# Shaping a nanobody against a Synechococcales peptidase S24/S26 domain

An arginine stood out at this site, a charged residue at the end of a run of valine and leucines on one strand of the target. The target was a peptidase S24/S26A/S26B/S26C domain-containing protein from Synechococcales, and the binder was a nanobody (VHH). All structures and binding outcomes here were computed predictions, and none was measured in an experiment.

Target sequence: MPEALPSHAPRTGAAIDLQRLLIPDPARTVLLRVGGDSMVGAGIHHGDLVVVERHPTPRDGQLVVARLADGFTLKRLRRQDQRWLLVAAHPAYPTLALGEGELWGVVTHAIRSFSP

Starting nanobody: EVQLVESGGGVVQPGGSLRLSCAASGFTADLAFDYWYRQAAGIERELIAYILLNVITGYVDSVKGRFTISRDNSENTMYLQMNSLRAEDTGLYYCARLDVLDLSGVRLGPNNLHWGQGTLVTVSS

In silico complex, binder last:
């Protein structure tokens, strides 16, 4: 009976489809090179490549790219009292209010390459 | 200004081979996410092959074992070697690239995936 099928997510003997895992919708995806260290506490370092999904539905706790008056920033999105805050994962950086800024994208993956 | 230019399309008999090229210019990334798409008449474009970070390749089932994607970083050119061609492989072949952007001073247009103009492959007797 086909109704008793094994898991549709084969874990043994199947190749991982990194394209589908990392970039399910290339038309809504941007790759960004990270500058700075404000998110090292979230494991994102200077020089990392981050996968960013454009036009996000914002949710509390997401890592986001926000467009502010003075440029783009990478932060954790936090909900507080009907406002969105941008929180760094580094003690030297202040929490910012999103204000009139734009939630430009949500970070879904970070990729770090190590050269031998 | 970034640009992708395909070449190498043509007319070939079933069972034949073609090698497509996609020359990239204006991109500054040392690593890339590169794709080949194709579009048959009356059908939406379909992804057929990819090479991520110059290392990780993948293919849709209909071309596995027949098509090979590769990249020459010194020439900033991606290739698609197409063997054992079939009539259903006829179509416009597009290369595409996800650009890697720097957070400082970035201007972003409405399109995140950059496209070439396409090269026609016709498989017929």
């Amino acid at each position: 009976m086909p109704e008793a099928l094994p898991s549709h997510a084969p874990r043994t003997g199947a190749a991982i489809d990194l394209q589908r895992l990392l970039i399910p919708d290339p038309a809504r995806t941007v790759l960004l090179r990270v500058g700075g260290d404000s998110m090292v506490g979230a494991g994102i370092h200077h020089g990392d490549l981050v996968v960013v999904e454009r036009h996000p539905t914002p949710r509390d706790g997401q890592l986001v790219v926000a467009r502010l008056a003075d440029g783009f920033t990478l932060k954790r999105l936090r909900r507080q009292d009907q406002r969105w805050l941008l929180v760094a994962a580094h003690p030297a950086y202040p929490t910012l209010a999103l204000g009139e800024g734009e939630l430009w994208g949500v970070v879904t993956h970070a990729i770090r390459s190590f050269s031998p | 200004e970034v640009q992708l230019v395909e070449s190498g399309g043509g007319v070939v008999q079933p069972g034949g081979s073609l090698r497509l090229s996609c020359a990239a210019s204006g991109f500054t990334a040392d690593l890339a996410f590169d794709y080949w798409y194709r579009q048959a008449a009356g059908i939406e474009r379909e992804l057929i092959a990819y090479i991520l970070l110059n290392v990780i390749t993948g293919y849709v089932d209909s071309v596995k074992g027949r098509f090979t994607i590769s990249r020459d970083n010194s020439e900033n050119t991606m290739y698609l070697q197409m063997n054992s061609l079939r009539a259903e492989d006829t179509g416009l072949y597009y290369c595409a690239r996800l650009d890697v952007l720097d957070l400082s001073g970035v201007r972003l247009g409405p399109n995140n995936l950059h496209w070439g103009q396409g090269t026609l492959v016709t498989v017929s007797s």

Numbering ran sequentially along each chain, without an antibody scheme. At the start, the binder's CDR3 lay along target residues 29 to 33, while CDR1 and CDR2 covered target D17, L18, Q19 and I23. In each round a script made one or more swaps in the baseline, meaning the best design so far.

## 1. F33Y

Binder F33, in CDR1, rested against target I23 and L31, and the swap added a hydroxyl to its ring. The variant's predicted binding was far weaker than that of the baseline, which stayed in place.

No reliable pose emerged. The hydroxyl probably pointed into a nonpolar patch, where it would have shed water without finding a hydrogen-bond partner.

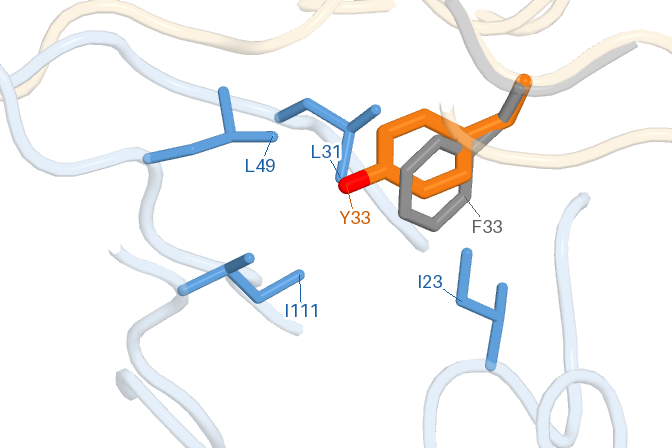
F33Y laid onto the baseline's pose, with the old side chain in gray, the new one in orange, and target I23, L31, L49 and I111 in blue. Here and below, any dashes link polar atoms that lie close in one sampled model; some don't hold up in repeat predictions, and the text doesn't count them.

## 2. L108P

Binder L108, in CDR3, leaned on target W104 and was swapped for proline. Predicted binding after L108P improved, and the variant became the baseline.

P108 sat against target R67 instead, and binder V106 took over from binder L103 in touching target L32. Proline restricts the backbone, so it may have held this part of the loop in a shape that suited the surface.

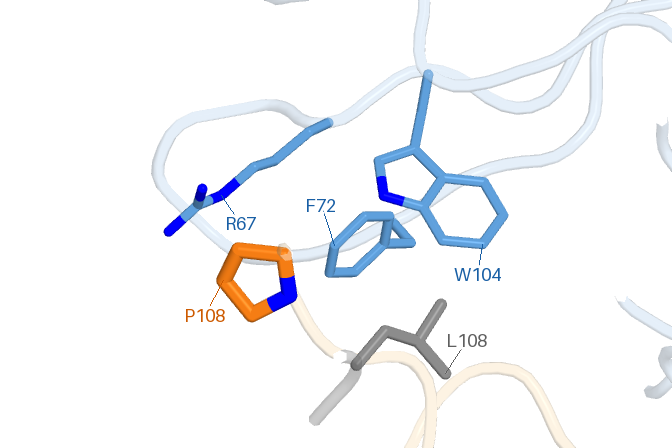
L108P near target R67, F72 and W104, with the old binder laid onto the new pose.

## 3. V100I

Binder V100, in CDR3, nestled among target L31, R33 and L49. Isoleucine kept its branching and added one carbon. With V100I, modelled binding weakened sharply, and the swap was dropped.

The variant could not be placed with confidence. The valine likely filled a tight space, where even a little more bulk would push the neighbouring backbone away from the target strand.

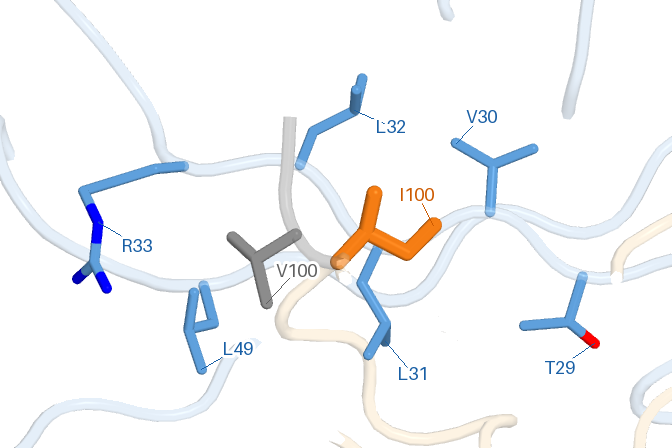
V100I laid onto the baseline's pose, beside target T29 to R33 and L49.

## 4. D30P

In the current baseline, binder D30 of CDR1 formed a salt bridge with target R33. When it was swapped for proline, predicted binding suffered, so the aspartate stayed.

There was no dependable pose to inspect. Proline could not have kept the charge pairing and might also have bent CDR1 unfavourably, and this round did not separate the two effects.

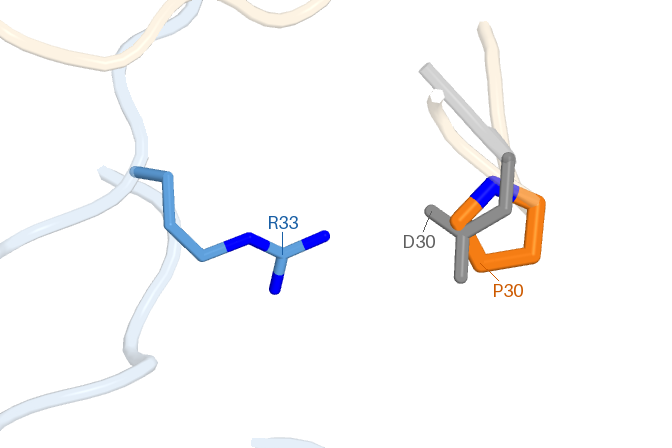
D30P beside target R33.

## 5. V100R

This swap put a long, positively charged side chain where binder V100 met target L31, R33 and L49. The outcome was a large loss of predicted binding, and the baseline was retained.

No trustworthy arrangement of the complex was found. Arginine would presumably have crowded the two target leucines and repelled target R33. Together with round 3, this suggested little room for anything larger than valine, whether charged or not.

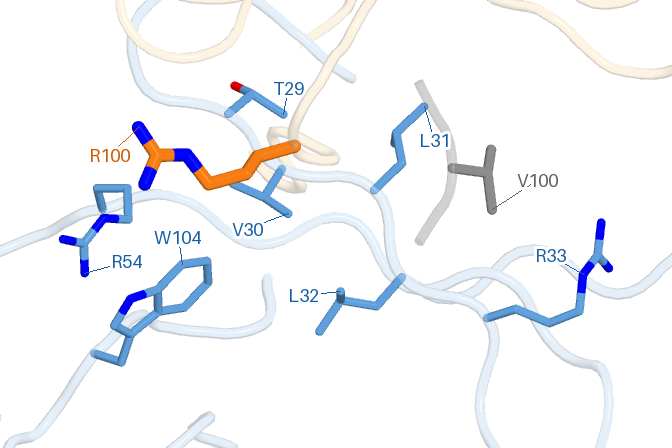
V100R laid onto the baseline's pose, with target T29 to R33, R54 and W104.

## 6. L113S

Binder L113, near the end of CDR3, lay against target P26 and was swapped for serine. The variant was predicted to bind far more weakly than the baseline and was set aside.

Its position on the target was uncertain. A small polar side chain probably could not cover the nonpolar proline ring as leucine had, which may have loosened this end of the loop.

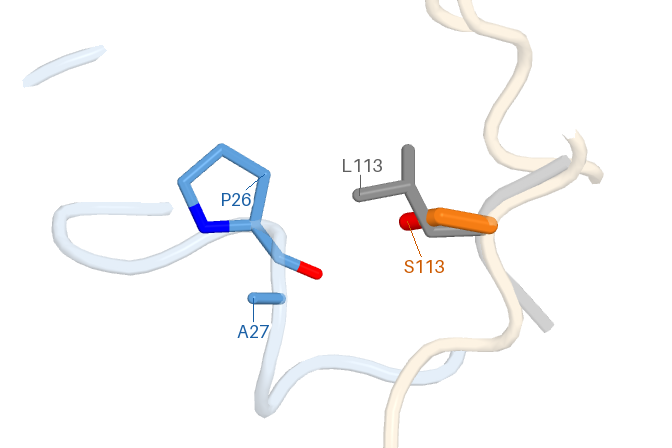
L113S laid onto the baseline's pose, next to target P26 and A27.

## 7. L31D

The binder's own L31, in CDR1, only grazed target R33 before being swapped for aspartate. Computed binding after L31D improved, and the swap was carried forward.

Binder D31 formed a salt bridge with target R33. Elsewhere, binder G109 lost a backbone hydrogen bond to target R54, and binder N111 let go of target A27. Turning an underused hydrophobic side chain into a partner for the arginine apparently outweighed those losses.

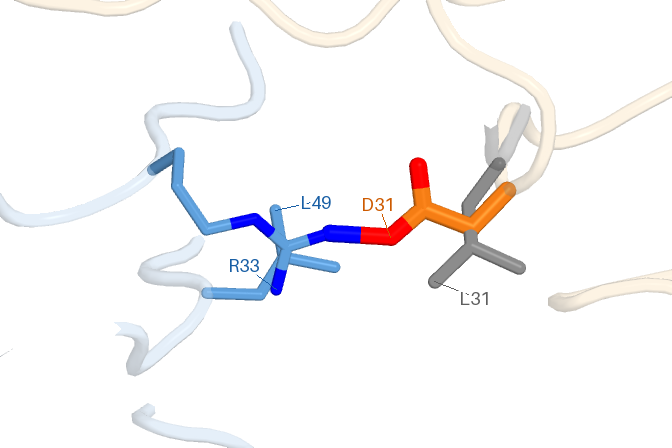
Binder L31D with target R33 and L49.

## 8. R107Y

Binder R107, in CDR3, made only glancing contact with target F72 and W104. With tyrosine in its place, predicted binding weakened, and the arginine was kept.

Y107 did settle against both aromatic residues, and binder L101 and L103 gained contact with target L32. However, binder V106 lost its place on target F72 and W104. The tyrosine seemed to displace an existing partner, although the contacts alone did not explain the decline.

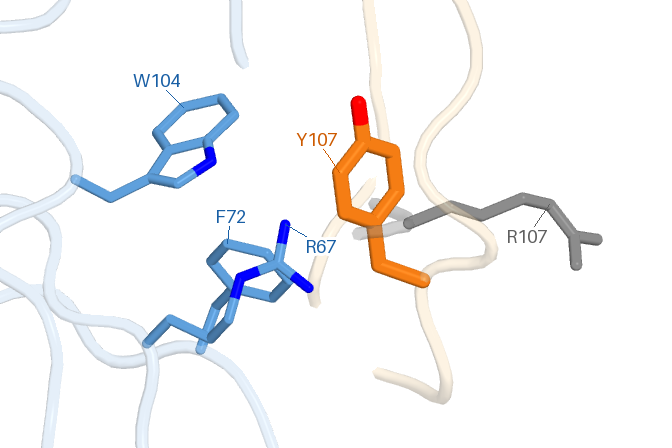
R107Y near target R67, F72 and W104, with the old binder laid onto the new pose.

## 9. P108L

Binder P108, which touched target R67, was returned to the starting leucine. Modelled binding suffered, so proline remained in the baseline.

L108 reached target F72 and W104, and binder V106 lost both. Binder Y50 gained contact with target D17, and the backbone of binder P110 hydrogen-bonded to target R54. Proline had now been preferred in two backgrounds, which supported the idea that loop shape mattered more here than a larger hydrophobic side chain.

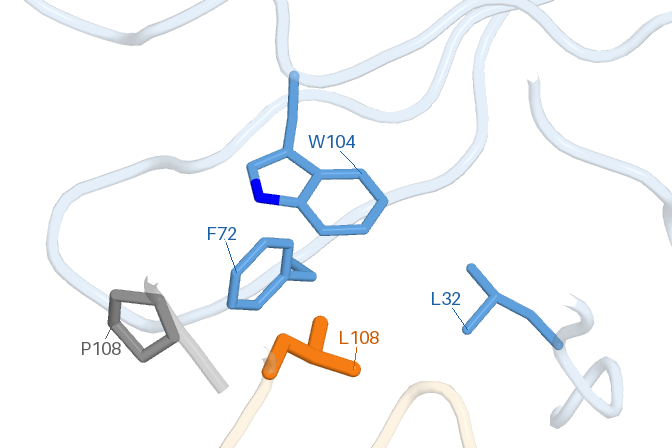
P108L near target L32, F72 and W104, with the old binder laid onto the new pose.

## 10. D99P

Binder D99, in CDR3, just brushed target L31 and was swapped for proline. The outcome was a gain in predicted binding, and this design became the baseline.

P99 touched the target as lightly as the aspartate had. Binder L53, L103 and P108 gained contact with target L49, L32 and F72, respectively. Binder V106 again left target F72 and W104, so that loss alone was unlikely to account for rounds 8 and 9. Proline may have steadied the approach to the target strand, or helped by removing a charge beside a nonpolar patch.

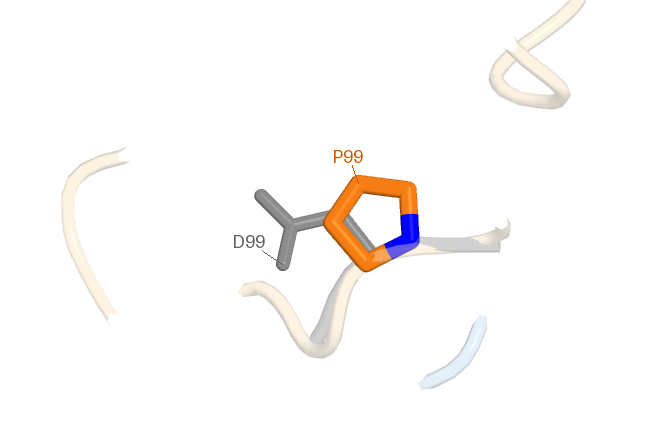
D99P, with no target residue close enough to be drawn.

## 11. Y35F

Binder Y35, in CDR1, lay against target Q19 and hydrogen-bonded to it. The swap removed its hydroxyl. The variant's predicted binding was weaker than the baseline's, and tyrosine stayed.

F35 contacted target I23 and P26 instead. Binder F33 gained target L49 and binder L47 gained target Q19, while binder L53 and L98 lost target L49 and I23, respectively. The hydrogen bond had probably helped to position the ring, and the rearranged packing did not appear to compensate.

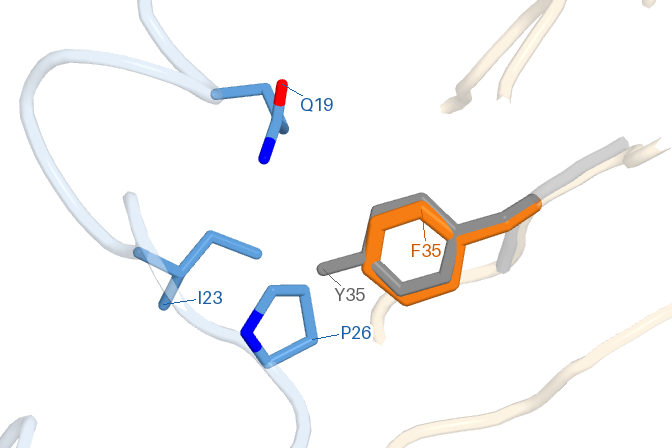
Y35F with target Q19, I23 and P26.

## 12. A32S, V55G, L101H and N112F

Binder A32 in CDR1 and V55 in CDR2 had no lasting contact with the target. In CDR3, L101 formed backbone-to-backbone hydrogen bonds with target L31 and R33, and N112 touched target V30. Predicted binding after the four swaps improved, and all were carried forward.

S32 and G55 stayed clear of the target, and H101 kept the backbone bonds, which needed no particular side chain. F112 covered target V30 and R54, plausibly because an aromatic ring can lie along an arginine. Binder F33 gained target L49, binder L53 moved from there to target I111, and binder N54 hydrogen-bonded to target S113. Binder L103 and P108 lost target L32 and F72, respectively. No single swap could be credited.

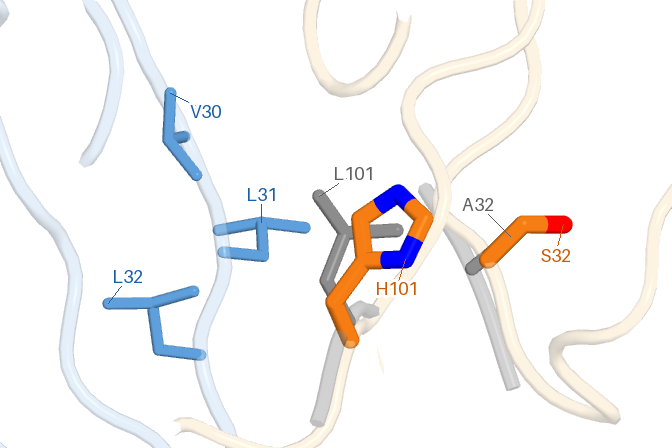
L101H and A32S with target V30, L31 and L32.

## 13. D34M, G55V, P99D and H101L

Binder D34 in CDR1 and G55 in CDR2 had no persistent target contact. In CDR3, P99 skimmed target L31, and H101 paired with the backbone of target L31 and R33. With D34M and the three reversions, computed binding weakened greatly, and none was kept.

M34 and V55 remained out of steady contact. D99 added a backbone bond with target L31, and L101 kept the pairing while touching target V30. Binder R107 and G109 gained backbone hydrogen bonds to target W104 and R54, respectively. Yet the contacts that binder F33, L53 and N54 had gained in round 12 disappeared. Round 10 made the loss of P99 a plausible contributor, but its share could not be isolated.

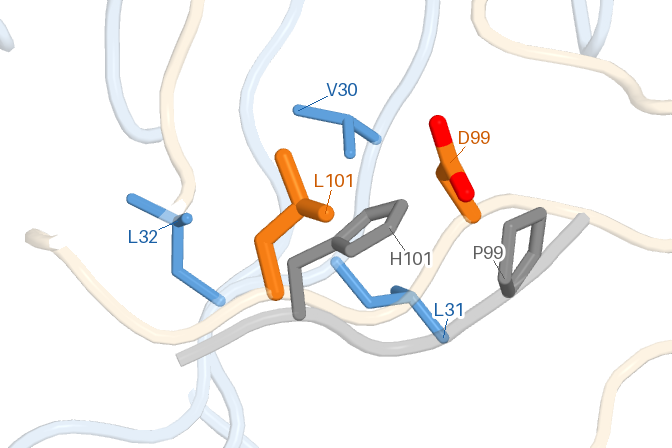
H101L and P99D with target V30, L31 and L32.

## 14. S104K

Binder S104, in CDR3, had no regular contact with the target and was swapped for lysine. Predicted binding was essentially unaffected, and the baseline kept serine.

K104 found no steady partner either. The position probably faced solvent, where extra length and charge made little difference.

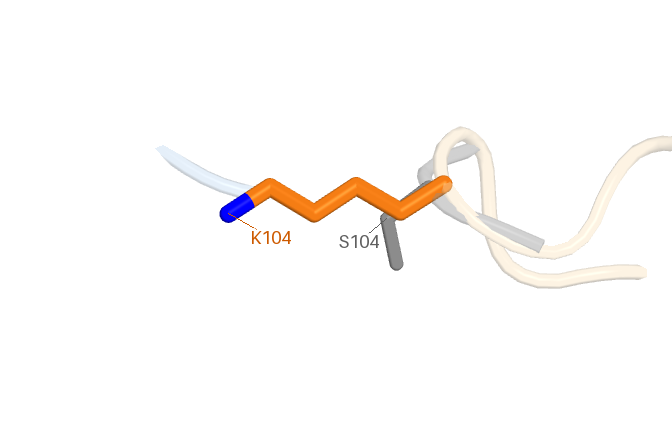
S104K, with no target residue near enough to be shown.

## 15. D31P, L53F, P99M and L103W

Binder D31 held the salt bridge to target R33, binder L53 rested on target I111, and binder P99 grazed target L31. Binder L103 paired with the backbone of target R33 and touched target V65. The outcome of the four swaps was a large loss of predicted binding, and the baseline stood.

W103 spread across target L32 to G35, V65 and F72 to L74, and hydrogen-bonded to the backbone of target R33. P31 lost the salt bridge, F53 only skimmed target I111 and S113, and M99 stayed marginal. Binder F33, N54 and I56 lost target L49, S113 and L18, respectively. Broad packing at one spot apparently could not offset the losses across CDR1 and CDR2, though no one swap could be blamed.

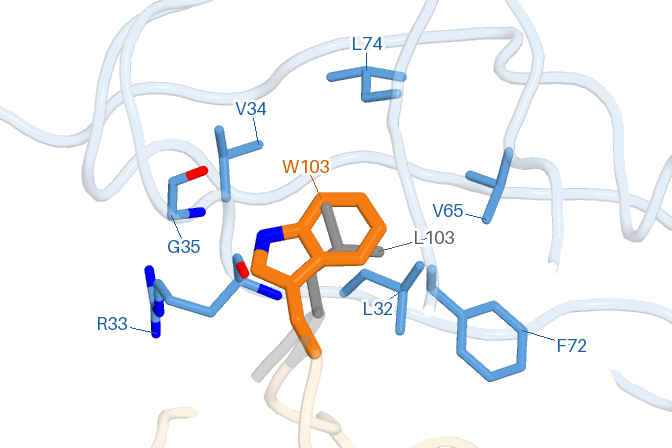
L103W among target L32 to G35, V65, F72 and L74.

## 16. F33V, Y35N, Y50N and P99W

Binder F33 sat among target I23, L31 and L49. Binder Y35 and Y50 both lay against target Q19 and hydrogen-bonded to target Q19 and D17, respectively, while binder P99 lightly touched target L31. The variant with all four swaps was predicted to bind far more weakly than the baseline and was discarded.

It yielded no convincing pose. Shrinking three aromatic residues likely removed much of the packing, and asparagine was probably too short to replace the tyrosine hydrogen bonds. Tryptophan may also have disturbed CDR3, but these effects could not be separated.

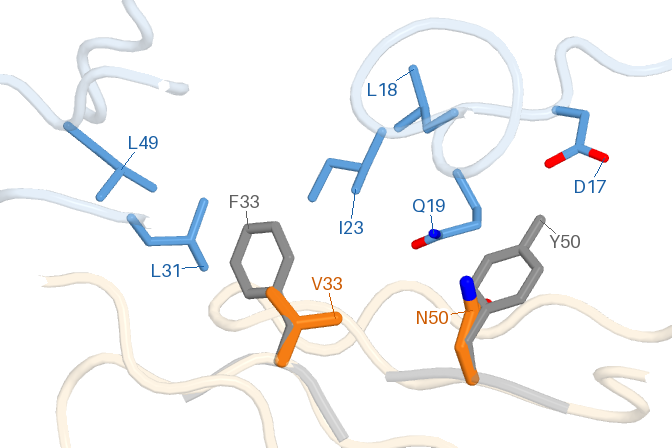
F33V and Y50N laid onto the baseline's pose, with target D17, L18, Q19, I23, L31 and L49.

## The resulting design and the target's preferences

The best design was the one from round 12, with predicted binding far better than at the start and a confidently modelled interface. It carried L31D, A32S, V55G, D99P, L101H, L108P and N112F.

Final nanobody: EVQLVESGGGVVQPGGSLRLSCAASGFTADDSFDYWYRQAAGIERELIAYILLNGITGYVDSVKGRFTISRDNSENTMYLQMNSLRAEDTGLYYCARLPVHDLSGVRPGPNFLHWGQGTLVTVSS

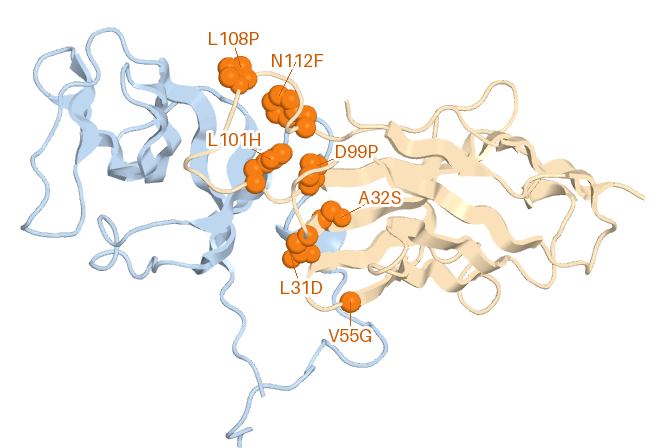
The whole final complex, with the target in pale blue, the binder in pale orange and the side chains that differ from the start as orange spheres.

The predictions favored a closely fitted nonpolar centre, with binder F33, L98 and V100 covering the patch formed by target I23, L31 and L49. Beside it, binder positions 101 and 103 paired with the backbone of the target strand, and either leucine or histidine could do so at 101. Hydrophobic side chains extended the interface: binder L52 and I56 on target L18, binder L53 on target I111, binder V106 on target L32, F72 and W104, binder F112 on target V30, and binder L113 on target P26.

Around that centre, the predictions favored aspartates at binder 30 and 31 near target R33, and tyrosines at binder 35 and 50 for target Q19 and D17, though Y50 was never tested alone. Prolines were preferred at binder 99 and 108, probably for loop shape. The predictions argued against a hydroxyl on binder F33, extra bulk at 100, proline at 30, a small polar residue at 113 and removal of the Y35 hydroxyl. Larger hydrophobic side chains near target F72 and W104 also called for caution, since their new contacts did not bring better predicted binding.